# Nanobody substitutions against an L,D-TPase catalytic domain-containing protein

Target, an L,D-TPase catalytic domain-containing protein: MKNNESYNEKNNEKNNEKNNEKNNESSDVQLVVNIAKQTLTLYQHNRELAQYTVSTAKNGIGSQQDSGCTPLGKHFIAKKIGANEPINAVFIGRLPTGEIYSAELGERHPERDWILSRILWLSGVEEGFNKGSNSQGGCDTYQRYIYTHGTPDSEPMGVPLSHGCIRMRNEDIIELFDQIAEGISVTIVAN

Starting nanobody, numbered sequentially along the chain: DVQLVESGGGLVQAGGSLRVSCAASGRTSSIYRMGWFRQAPGKEREFVAAILWLTDTTYYADSVKGRFTISRDSAKNTVYLQMNSLKPEDTAVYYCAASESIIVRGYSRPDSYNYWGQGTQVTVSS

The predicted pose of the binder on its target:
Amino acid sequence: MKNNESYNEKNNEKNNEKNNEKNNESSDVQLVVNIAKQTLTLYQHNRELAQYTVSTAKNGIGSQQDSGCTPLGKHFIAKKIGANEPINAVFIGRLPTGEIYSAELGERHPERDWILSRILWLSGVEEGFNKGSNSQGGCDTYQRYIYTHGTPDSEPMGVPLSHGCIRMRNEDIIELFDQIAEGISVTIVAN
Amino acid sequence: DVQLVESGGGLVQAGGSLRVSCAASGRTSSIYRMGWFRQAPGKEREFVAAILWLTDTTYYADSVKGRFTISRDSAKNTVYLQMNSLKPEDTAVYYCAASESIIVRGYSRPDSYNYWGQGTQVTVSS
């Protein structure tokens, strides 16, 4: 708690908003999610800067609406939600509830799907594959509400256990969130 | 290597303002975070502010929050610390620091920084 008490919430919010207008250097920052490895890797100029363990969909790979699968292909960060919220802040409908996750809260509500700390809302760029719809129906990552988000510390990472989203440890997503801007590329690959 | 050179220190009366600068040179493309620390006589070096190079996200020590602003000019590889409403307890040598690490955790710890400037004296008189 010591170091986090000095966060400048107002300045951080303004800086995050301004990051969408930053120069061309942010365009060479990208994320790669590897389903087989269960990793999310941050790159700049094809240089690996950081790698995080994730948990993607239990149902495997897929773009279809209601499939519970994690979509493949080219995406971007459409929205960053949760700037300056405390670690373990609970979200419903992309809004903070005011709750802070704890083991006791989780035990009282074993049925709830926990979205914690930060949300990175993904949007696809490949029409008919991960954007819009196709002959089999909706396939739009954004309209499926596929996020990268924080997760209770008790949940395992490195194994596919989500309902489509890309789960991360809370400290990892907070760090990632502060290092990236809206609009950066996210490519999700099978292997 | 990276070299950091601070400037802009000086004497100012309490309630006044001062702006210090830190110019970075050398292999600046390896820098992902810059910060300001300060050290008063007989005290440990303490965190003041940090800025993340990729997003301009900022962090502040509680003691300066609302009074100090860290910013940068990427075209000049320069980081600034605007200090307003200065108090005698802000008197210190101010050090610029840079980190090659993308890791944000530890931004307030001196040992998470690879390069340091020589420091610039800020004196706030009552």
């Amino acid at each position: 708690m010591k170091n986090n008490e000095s966060y400048n919430e107002k300045n951080n919010e303004k800086n995050n908003e301004k990051n969408n207008e930053k120069n061309n250097e942010s365009s060479d920052v990208q994320l790669v999610v590897n389903i087989a490895k269960q990793t999310l890797t941050l790159y700049q100029h094809n240089r690996e800067l950081a790698q995080y363990t994730v948990s993607t969909a239990k149902n495997g790979i897929g773009s279809q609406q209601d499939s519970g699968c994690t979509p493949l292909g080219k995406h971007f960060i459409a929205k960053k939600i949760g700037a300056n919220e405390p670690i373990n802040a609970v979200f419903i409908g992309r809004l903070p509830t005011g709750e802070i996750y704890s083991a006791e809260l989780g035990e009282r509500h074993p049925e709830r799907d926990w979205i914690l700390s930060r949300i990175l809302w993904l949007s696809g760029v490949e029409e008919g594959f991960n954007k819009g719809s196709n002959s089999q129906g909706g396939c739009d990552t954004y309209q499926r509400y596929i996020y990268t988000h924080g997760t209770p510390d008790s949940e395992p990472m490195g194994v596919p256990l989500s309902h489509g989203c890309i789960r991360m440890r809370n400290e990892d997503i907070i760090e990632l969130f502060d290092q990236i801007a809206e609009g950066i590329s996210v490519t999700i690959v099978a292997n | 290597d990276v070299q950091l050179v601070e400037s802009g220190g000086g004497l100012v009366q309490a309630g006044g303002s001062l702006r210090v600068s830190c110019a970075a040179s050398g292999r600046t493309s390896s820098i992902y975070r810059m910060g300001w620390f300060r050290q008063a006589p007989g005290k440990e070096r303490e965190f003041v502010a940090a800025i993340l190079w990729l997003t301009d996200t900022t962090y502040y020590a509680d003691s300066v929050k609302g009074r100090f602003t860290i910013s940068r000019d990427s075209a000049k590889n320069t980081v600034y610390l605007q200090m307003n409403s200065l108090k005698p307890e802000d008197t210190a040598v101010y050090y610029c620091a840079a980190s090659e690490s993308i890791i944000v955790r530890g931004y307030s710890r001196p040992d998470s920084y690879n390069y340091w400037g020589q420091g610039t004296q800020v004196t706030v008189s009552s």

All structures and effects on binding described here were computed, not measured, and may be mistaken.

## 1. Binder positions 54 and 59

Changing leucine 54 to serine and tyrosine 59 to isoleucine, both in CDR2, greatly reduced predicted binding. In the starting design, Leu54 rested against the target's Val29 and Tyr59 formed a hydrogen bond with the target's Asp178. Serine offers little nonpolar surface, and isoleucine has no side-chain hydrogen-bond donor. The variant could not be placed reliably on the target, and either substitution could have been responsible. The starting design remained the incumbent, the best design so far.

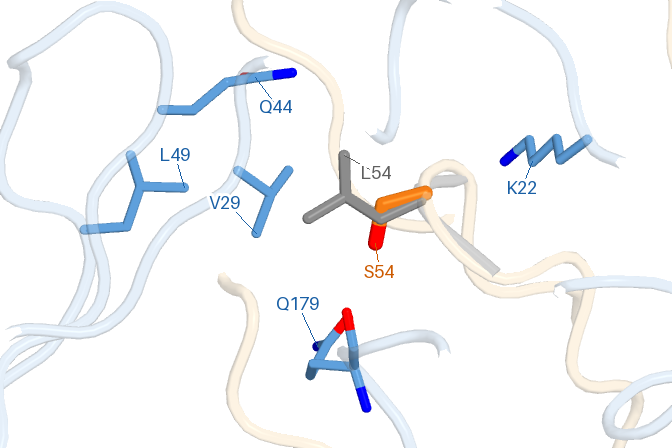
Leucine 54 to serine, overlaid on the earlier pose, with the old side chain in gray, the new one in orange and target residues including Val29, Gln44 and Leu49 in blue. Only one of the repeated predictions is pictured each time, with dashes for its possible hydrogen bonds; only those that persist from model to model count as bonds in the text.

## 2. Binder position 54

With leucine 54 to asparagine alone, predicted affinity decreased sharply. No trustworthy pose emerged, so the new contacts were unknown. Asparagine is close to leucine in size but ends in a polar amide, which suggested that the spot beside the target's Val29 called for a hydrophobic side chain. The incumbent stayed.

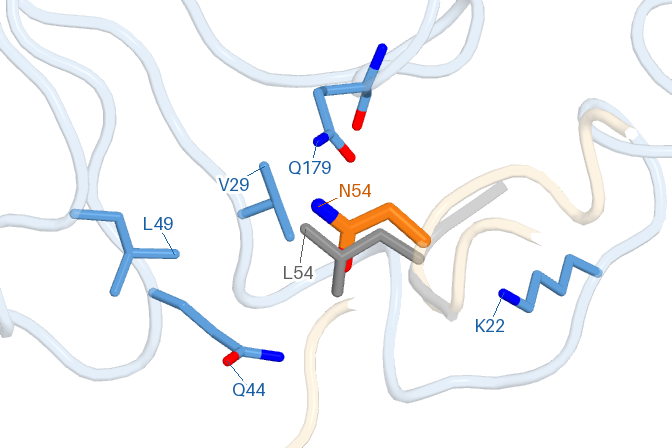
Leucine 54 to asparagine, overlaid on the earlier pose, near the target's Val29, Gln44 and Leu49.

## 3. Binder position 59

The variant carrying only tyrosine 59 to asparagine was expected to be a much weaker binder than the incumbent. Its placement on the target was also uncertain. Asparagine can donate hydrogen bonds, but it is much shorter than tyrosine and probably could not reach the target's Asp178 from the same backbone position. It was not kept.

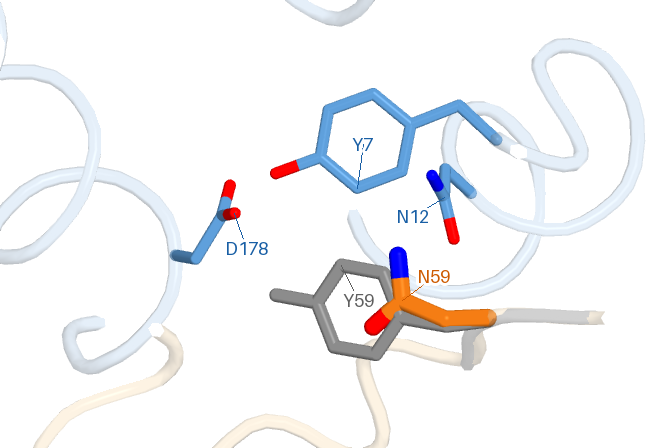
Tyrosine 59 to asparagine, overlaid on the earlier pose, with the target's Tyr7, Asn12 and Asp178.

## 4. Binder positions 56 and 104

Aspartate 56 to asparagine in CDR2, together with valine 104 to isoleucine in CDR3, left predicted binding essentially unchanged. Asp56 had made no lasting contact, and Asn56 only grazed the target's Asn15. Ile104 preserved valine's backbone hydrogen bond and packing with the target's Glu175, but leaned on Asp178 in place of Gln179. The pose shifted, and the binder's Arg105 lost its backbone hydrogen bond to Glu175. The pair seemed to trade contacts for no net gain, and neither substitution was carried forward.

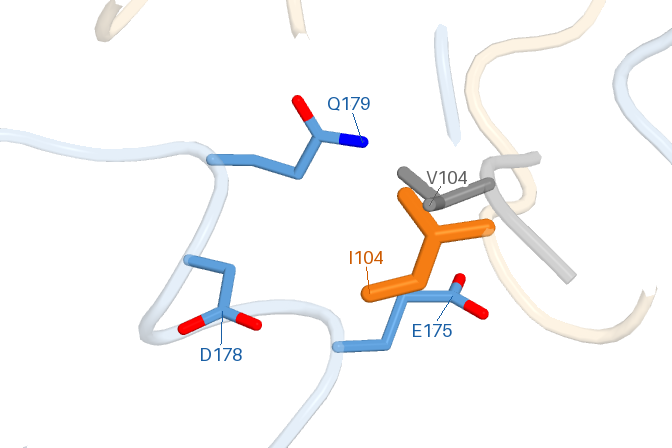
Valine 104 to isoleucine beside the target's Glu175, Asp178 and Gln179.

## 5. Binder positions 30 and 104

Serine 30 to arginine in CDR1, combined with valine 104 to threonine, improved predicted binding. Ser30 had no persistent partner, whereas in the shifted pose Arg30 lay against the target's Arg47, adding packing but bringing like charges together. Thr104 kept valine's backbone hydrogen bond to the target's Glu175 and its packing on Glu175 and Gln179.

Threonine has roughly valine's shape with a hydroxyl in place of one methyl, which may have suited those polar neighbours. The contacts did not clearly explain the gain, however, and neither substitution could be credited alone. Both were kept in the new incumbent.

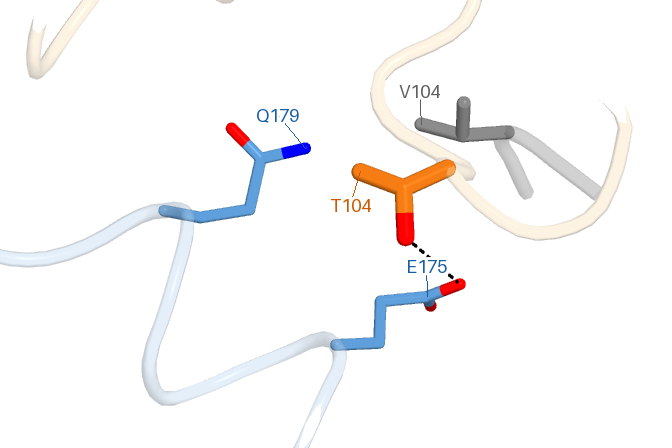
Valine 104 to threonine beside the target's Glu175 and Gln179.

## 6. Binder positions 32 and 57

Predicted affinity decreased when tyrosine 32 to phenylalanine in CDR1 was paired with threonine 57 to arginine in CDR2. Tyr32 had packed on the target's Leu49 and hydrogen-bonded to Gln44 and Arg47. Phe32, lacking the hydroxyl, retained only the packing.

Arg57 still lay against the target's Asp178, but exchanged threonine's hydrogen bond to that residue's backbone for a salt bridge with its side chain and a hydrogen bond to the target's Asn84. The pose moved, and the binder's Thr104 lost its backbone hydrogen bond to Glu175. The new interactions apparently failed to offset the losses, though the cost could not be divided between the substitutions. Both were dropped.

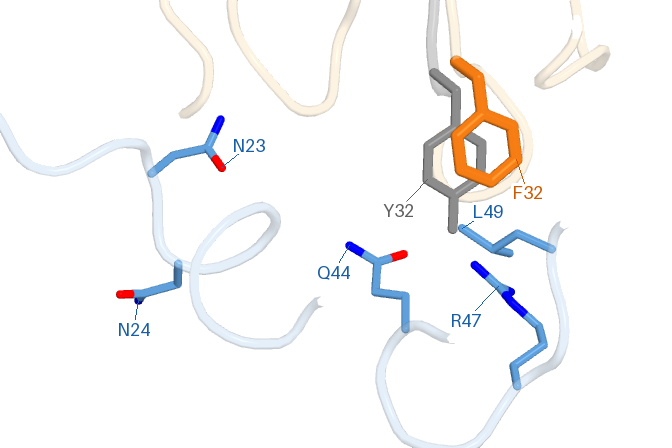
Tyrosine 32 to phenylalanine among target residues including Gln44, Arg47 and Leu49.

## 7. Binder position 32

Tyrosine 32 to serine reduced predicted binding by a wide margin. Ser32 still hydrogen-bonded to the target's Gln44, but no longer reached Arg47 or covered Leu49. As the nanobody shifted, its Arg30 left the target's Arg47, and its Leu54 moved from Val29 to Ala181. The binder's Ile102 gained packing on Val29 and a backbone hydrogen bond to Gln44. A hydroxyl without the ring's length and surface thus seemed insufficient, and the incumbent was retained.

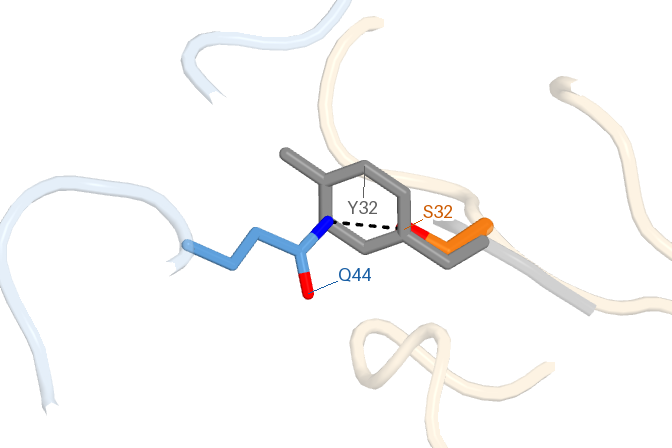
Tyrosine 32 to serine near the target's Gln44, with the old binder overlaid on the new pose.

## 8. Binder position 59

After tyrosine 59 to phenylalanine, the nanobody was expected to be a weaker binder. Phe59 merely brushed the target's Asp178, to which Tyr59 had hydrogen-bonded, and the binder adopted a different pose. Since only the hydroxyl had been removed, that bond probably helped to orient the nanobody. Together with the asparagine variant, this pointed to a need for both a donor and enough reach to deliver it. Tyr59 stayed.

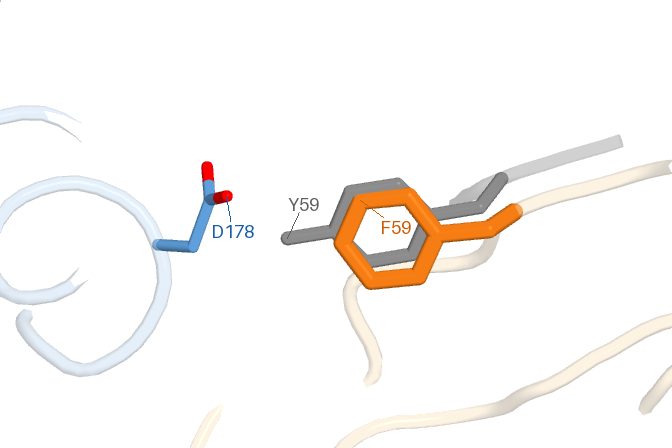
Tyrosine 59 to phenylalanine next to the target's Asp178.

## 9. Binder position 105

Arginine 105 to lysine, in CDR3, caused a large decrease in predicted affinity. Arg105 had formed salt bridges with the target's Glu171, Asp172 and Glu175, an acidic cluster on a helix. It had also packed on Glu171 and made a backbone hydrogen bond to Glu175.

The lysine variant yielded no dependable pose despite keeping the positive charge. Arginine's broad, flat guanidinium group can engage several carboxylates at once, and lysine's compact amine was probably less able to span the cluster. The substitution was discarded.

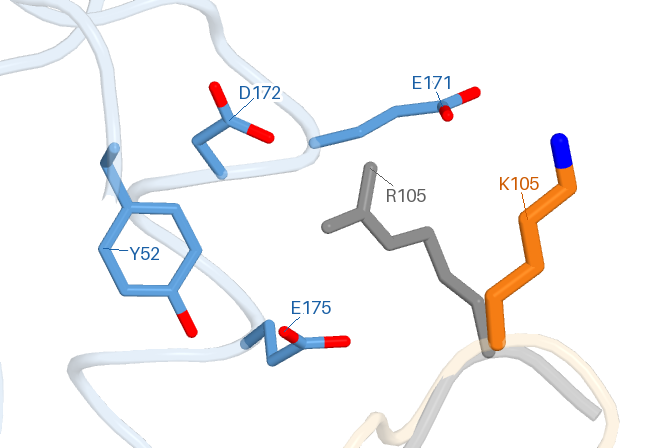
Arginine 105 to lysine, overlaid on the earlier pose, with the target's Tyr52, Glu171, Asp172 and Glu175.

## 10. Binder position 103

Isoleucine 103 to serine, in CDR3, greatly improved predicted binding. Ile103 had pressed a nonpolar side chain against the target's Glu175, whereas Ser103 formed a hydrogen bond with it. The pose adjusted, and the binder's Leu52 gained packing on the target's Gln179. A carboxylate is costly to shield from water without a polar partner, so a small donor probably suited this spot better than a bulky hydrocarbon. This variant became the incumbent, carrying Ser103 alongside Arg30 and Thr104.

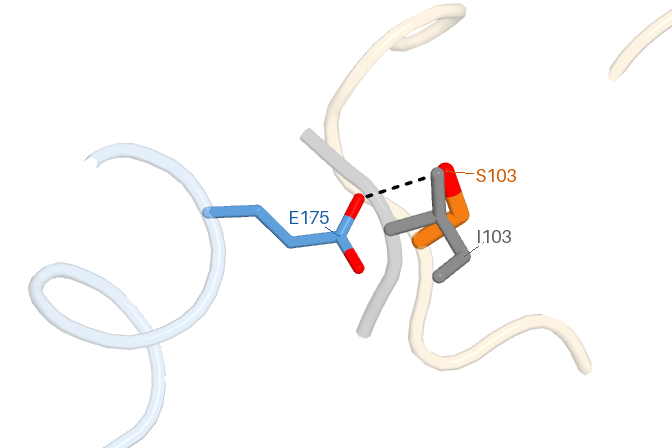
Isoleucine 103 to serine beside the target's Glu175.

## 11. Binder positions 54 and 104

A variant with leucine 54 to arginine and threonine 104 to isoleucine was expected to bind far more weakly than the incumbent. Leu54 had packed on the target's Val29 and, in this incumbent, made a backbone hydrogen bond to Ser26. Thr104 had contacted the target's Glu175 and Gln179. No convincing pose was found for the variant.

Arg54 was the likelier cause, since a polar replacement there had already been damaging alone and Ile104 had been tolerated in variant 4. The pairing left that unproven, and neither substitution was kept.

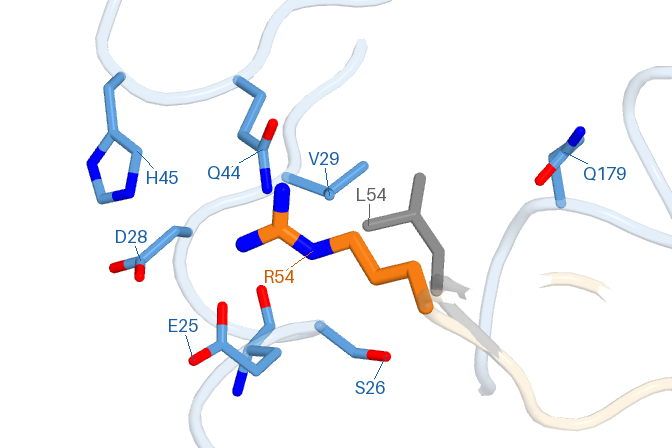
Leucine 54 to arginine, overlaid on the earlier pose, among target residues including Ser26, Val29 and Gln44.

## 12. Binder position 108

Predicted binding was about the same with serine 108 to tyrosine in CDR3. Neither residue touched the target consistently, although the pose shifted. The added ring apparently had nothing to engage, and the incumbent kept Ser108.

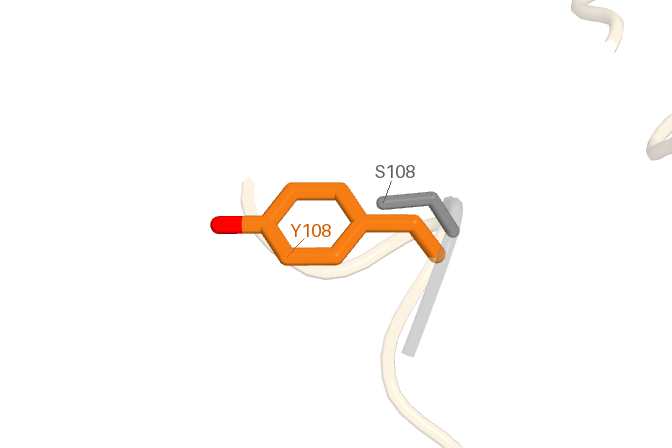
Serine 108 to tyrosine, with no target residue close enough to draw.

## 13. Binder position 32

With tyrosine 32 to valine, predicted affinity decreased steeply. Val32 maintained the packing on the target's Leu49 but gave up the hydrogen bonds to Gln44 and Arg47. In the shifted pose, the binder's Arg30 gained a backbone hydrogen bond to Arg47, and its Ile102 exchanged the target's Leu42 for Ala50. The binder also lost Thr104's packing on Gln179 and Arg105's salt bridge with Glu175.

Serine had preserved part of tyrosine's polar role and valine its nonpolar one, so the position seemed to need both. Tyr32 was retained.

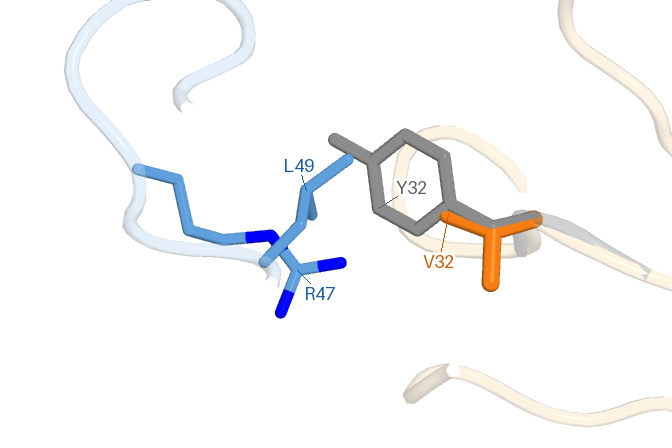
Tyrosine 32 to valine near the target's Arg47 and Leu49, with the old binder overlaid on the new pose.

## 14. Binder position 53

Tryptophan 53 to glycine, in CDR2, left predicted affinity virtually unchanged. Trp53 had no stable contact with the target, and Gly53 only skimmed the target's Glu25 after a shift in pose. Despite its size and its place between the binder's Leu52 and Leu54, the tryptophan appeared to contribute little to the interface. The incumbent stood.

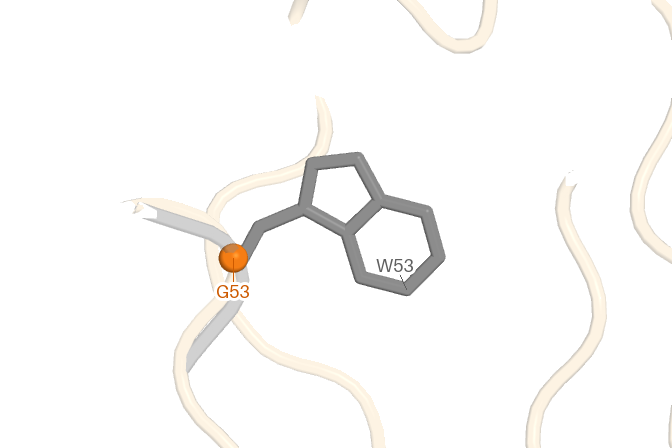
Tryptophan 53 to glycine, with no target residue within drawing range.

## 15. Binder position 52

Leucine 52 to lysine, in CDR2, strongly reduced predicted binding. Leu52 had nestled against the target's Asp178 and Gln179, and the variant could not be positioned with any certainty. Although lysine might in principle pair with Asp178, this site probably depended on leucine's branched, nonpolar shape and left a charged group poorly accommodated. Leu52 stayed.

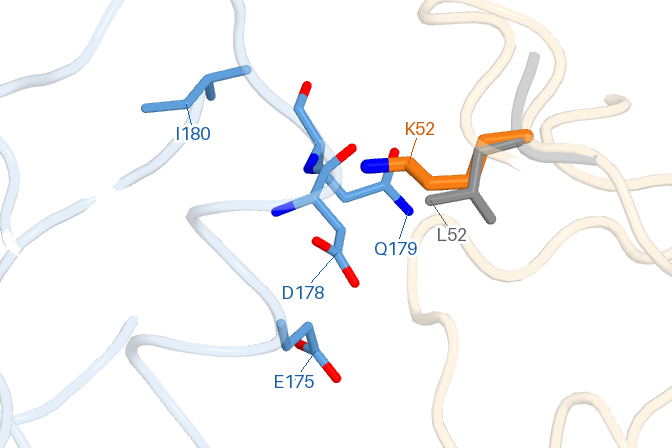
Leucine 52 to lysine, overlaid on the earlier pose, with the target's Glu175, Asp178, Gln179 and Ile180.

## 16. Binder position 107

Tyrosine 107 to leucine, in CDR3, made no appreciable difference to predicted binding. Neither side chain had a sustained contact with the target. Nearby, the binder's Ile102 left the target's Leu42 and gained packing on Ala50 and Glu175, while its Thr104 lost contact with Gln179. These small rearrangements seemed to balance out, and the substitution was not adopted.

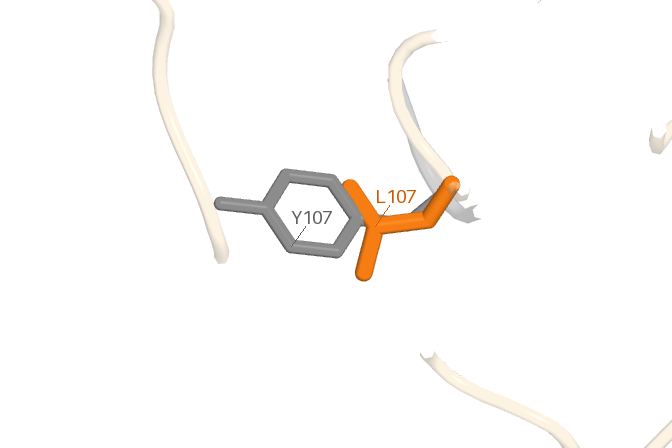
Tyrosine 107 to leucine, with no target residue near enough to show.

## The final design

The best design overall was variant 10, carrying serine 30 to arginine, isoleucine 103 to serine and valine 104 to threonine. It was expected to be a much stronger binder than the starting nanobody, and its interface was predicted with confidence.

Final sequence: DVQLVESGGGLVQAGGSLRVSCAASGRTSRIYRMGWFRQAPGKEREFVAAILWLTDTTYYADSVKGRFTISRDSAKNTVYLQMNSLKPEDTAVYYCAASESISTRGYSRPDSYNYWGQGTQVTVSS

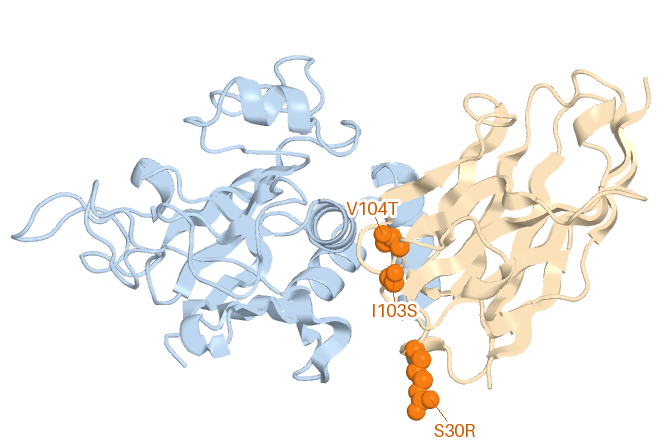
The whole final complex, with the target in pale blue, the binder in pale orange and the side chains that differ from the start as orange spheres.

## What the predictions favored

Along the target's acidic helix, the predictions favored well-placed hydrogen-bond donors. The binder's Arg105 packed on Glu171 and formed salt bridges with Asp172 and Glu175, a role lysine did not fill. Glu175 also took hydrogen bonds from the binder's Ser103, much preferred to isoleucine, and from the backbone of Thr104. The target's Asp178 was best served by the reach and hydroxyl of Tyr59, with the binder's Thr55 and Thr57 bonding to its backbone.

Hydrophobic packing came from the binder's Leu52 on Asp178 and Gln179, Leu54 on Val29, and Ile102 on Leu42, Leu49 and Gln179, although Ile102 was never varied. On the target's strands, the binder's Tyr32 appeared to need both its ring, for Leu49, and its hydroxyl, for Gln44 and Arg47. Arg30 had no steady contact in the final model, so its contribution remained uncertain.

The predictions argued against polar or charged replacements for the binder's Leu52 and Leu54, against shortening Tyr32 or Tyr59 or removing their hydroxyls, and against treating lysine as equivalent to Arg105. The substitutions tried at binder positions 53, 107 and 108, which lacked steady target contacts, made little predicted difference.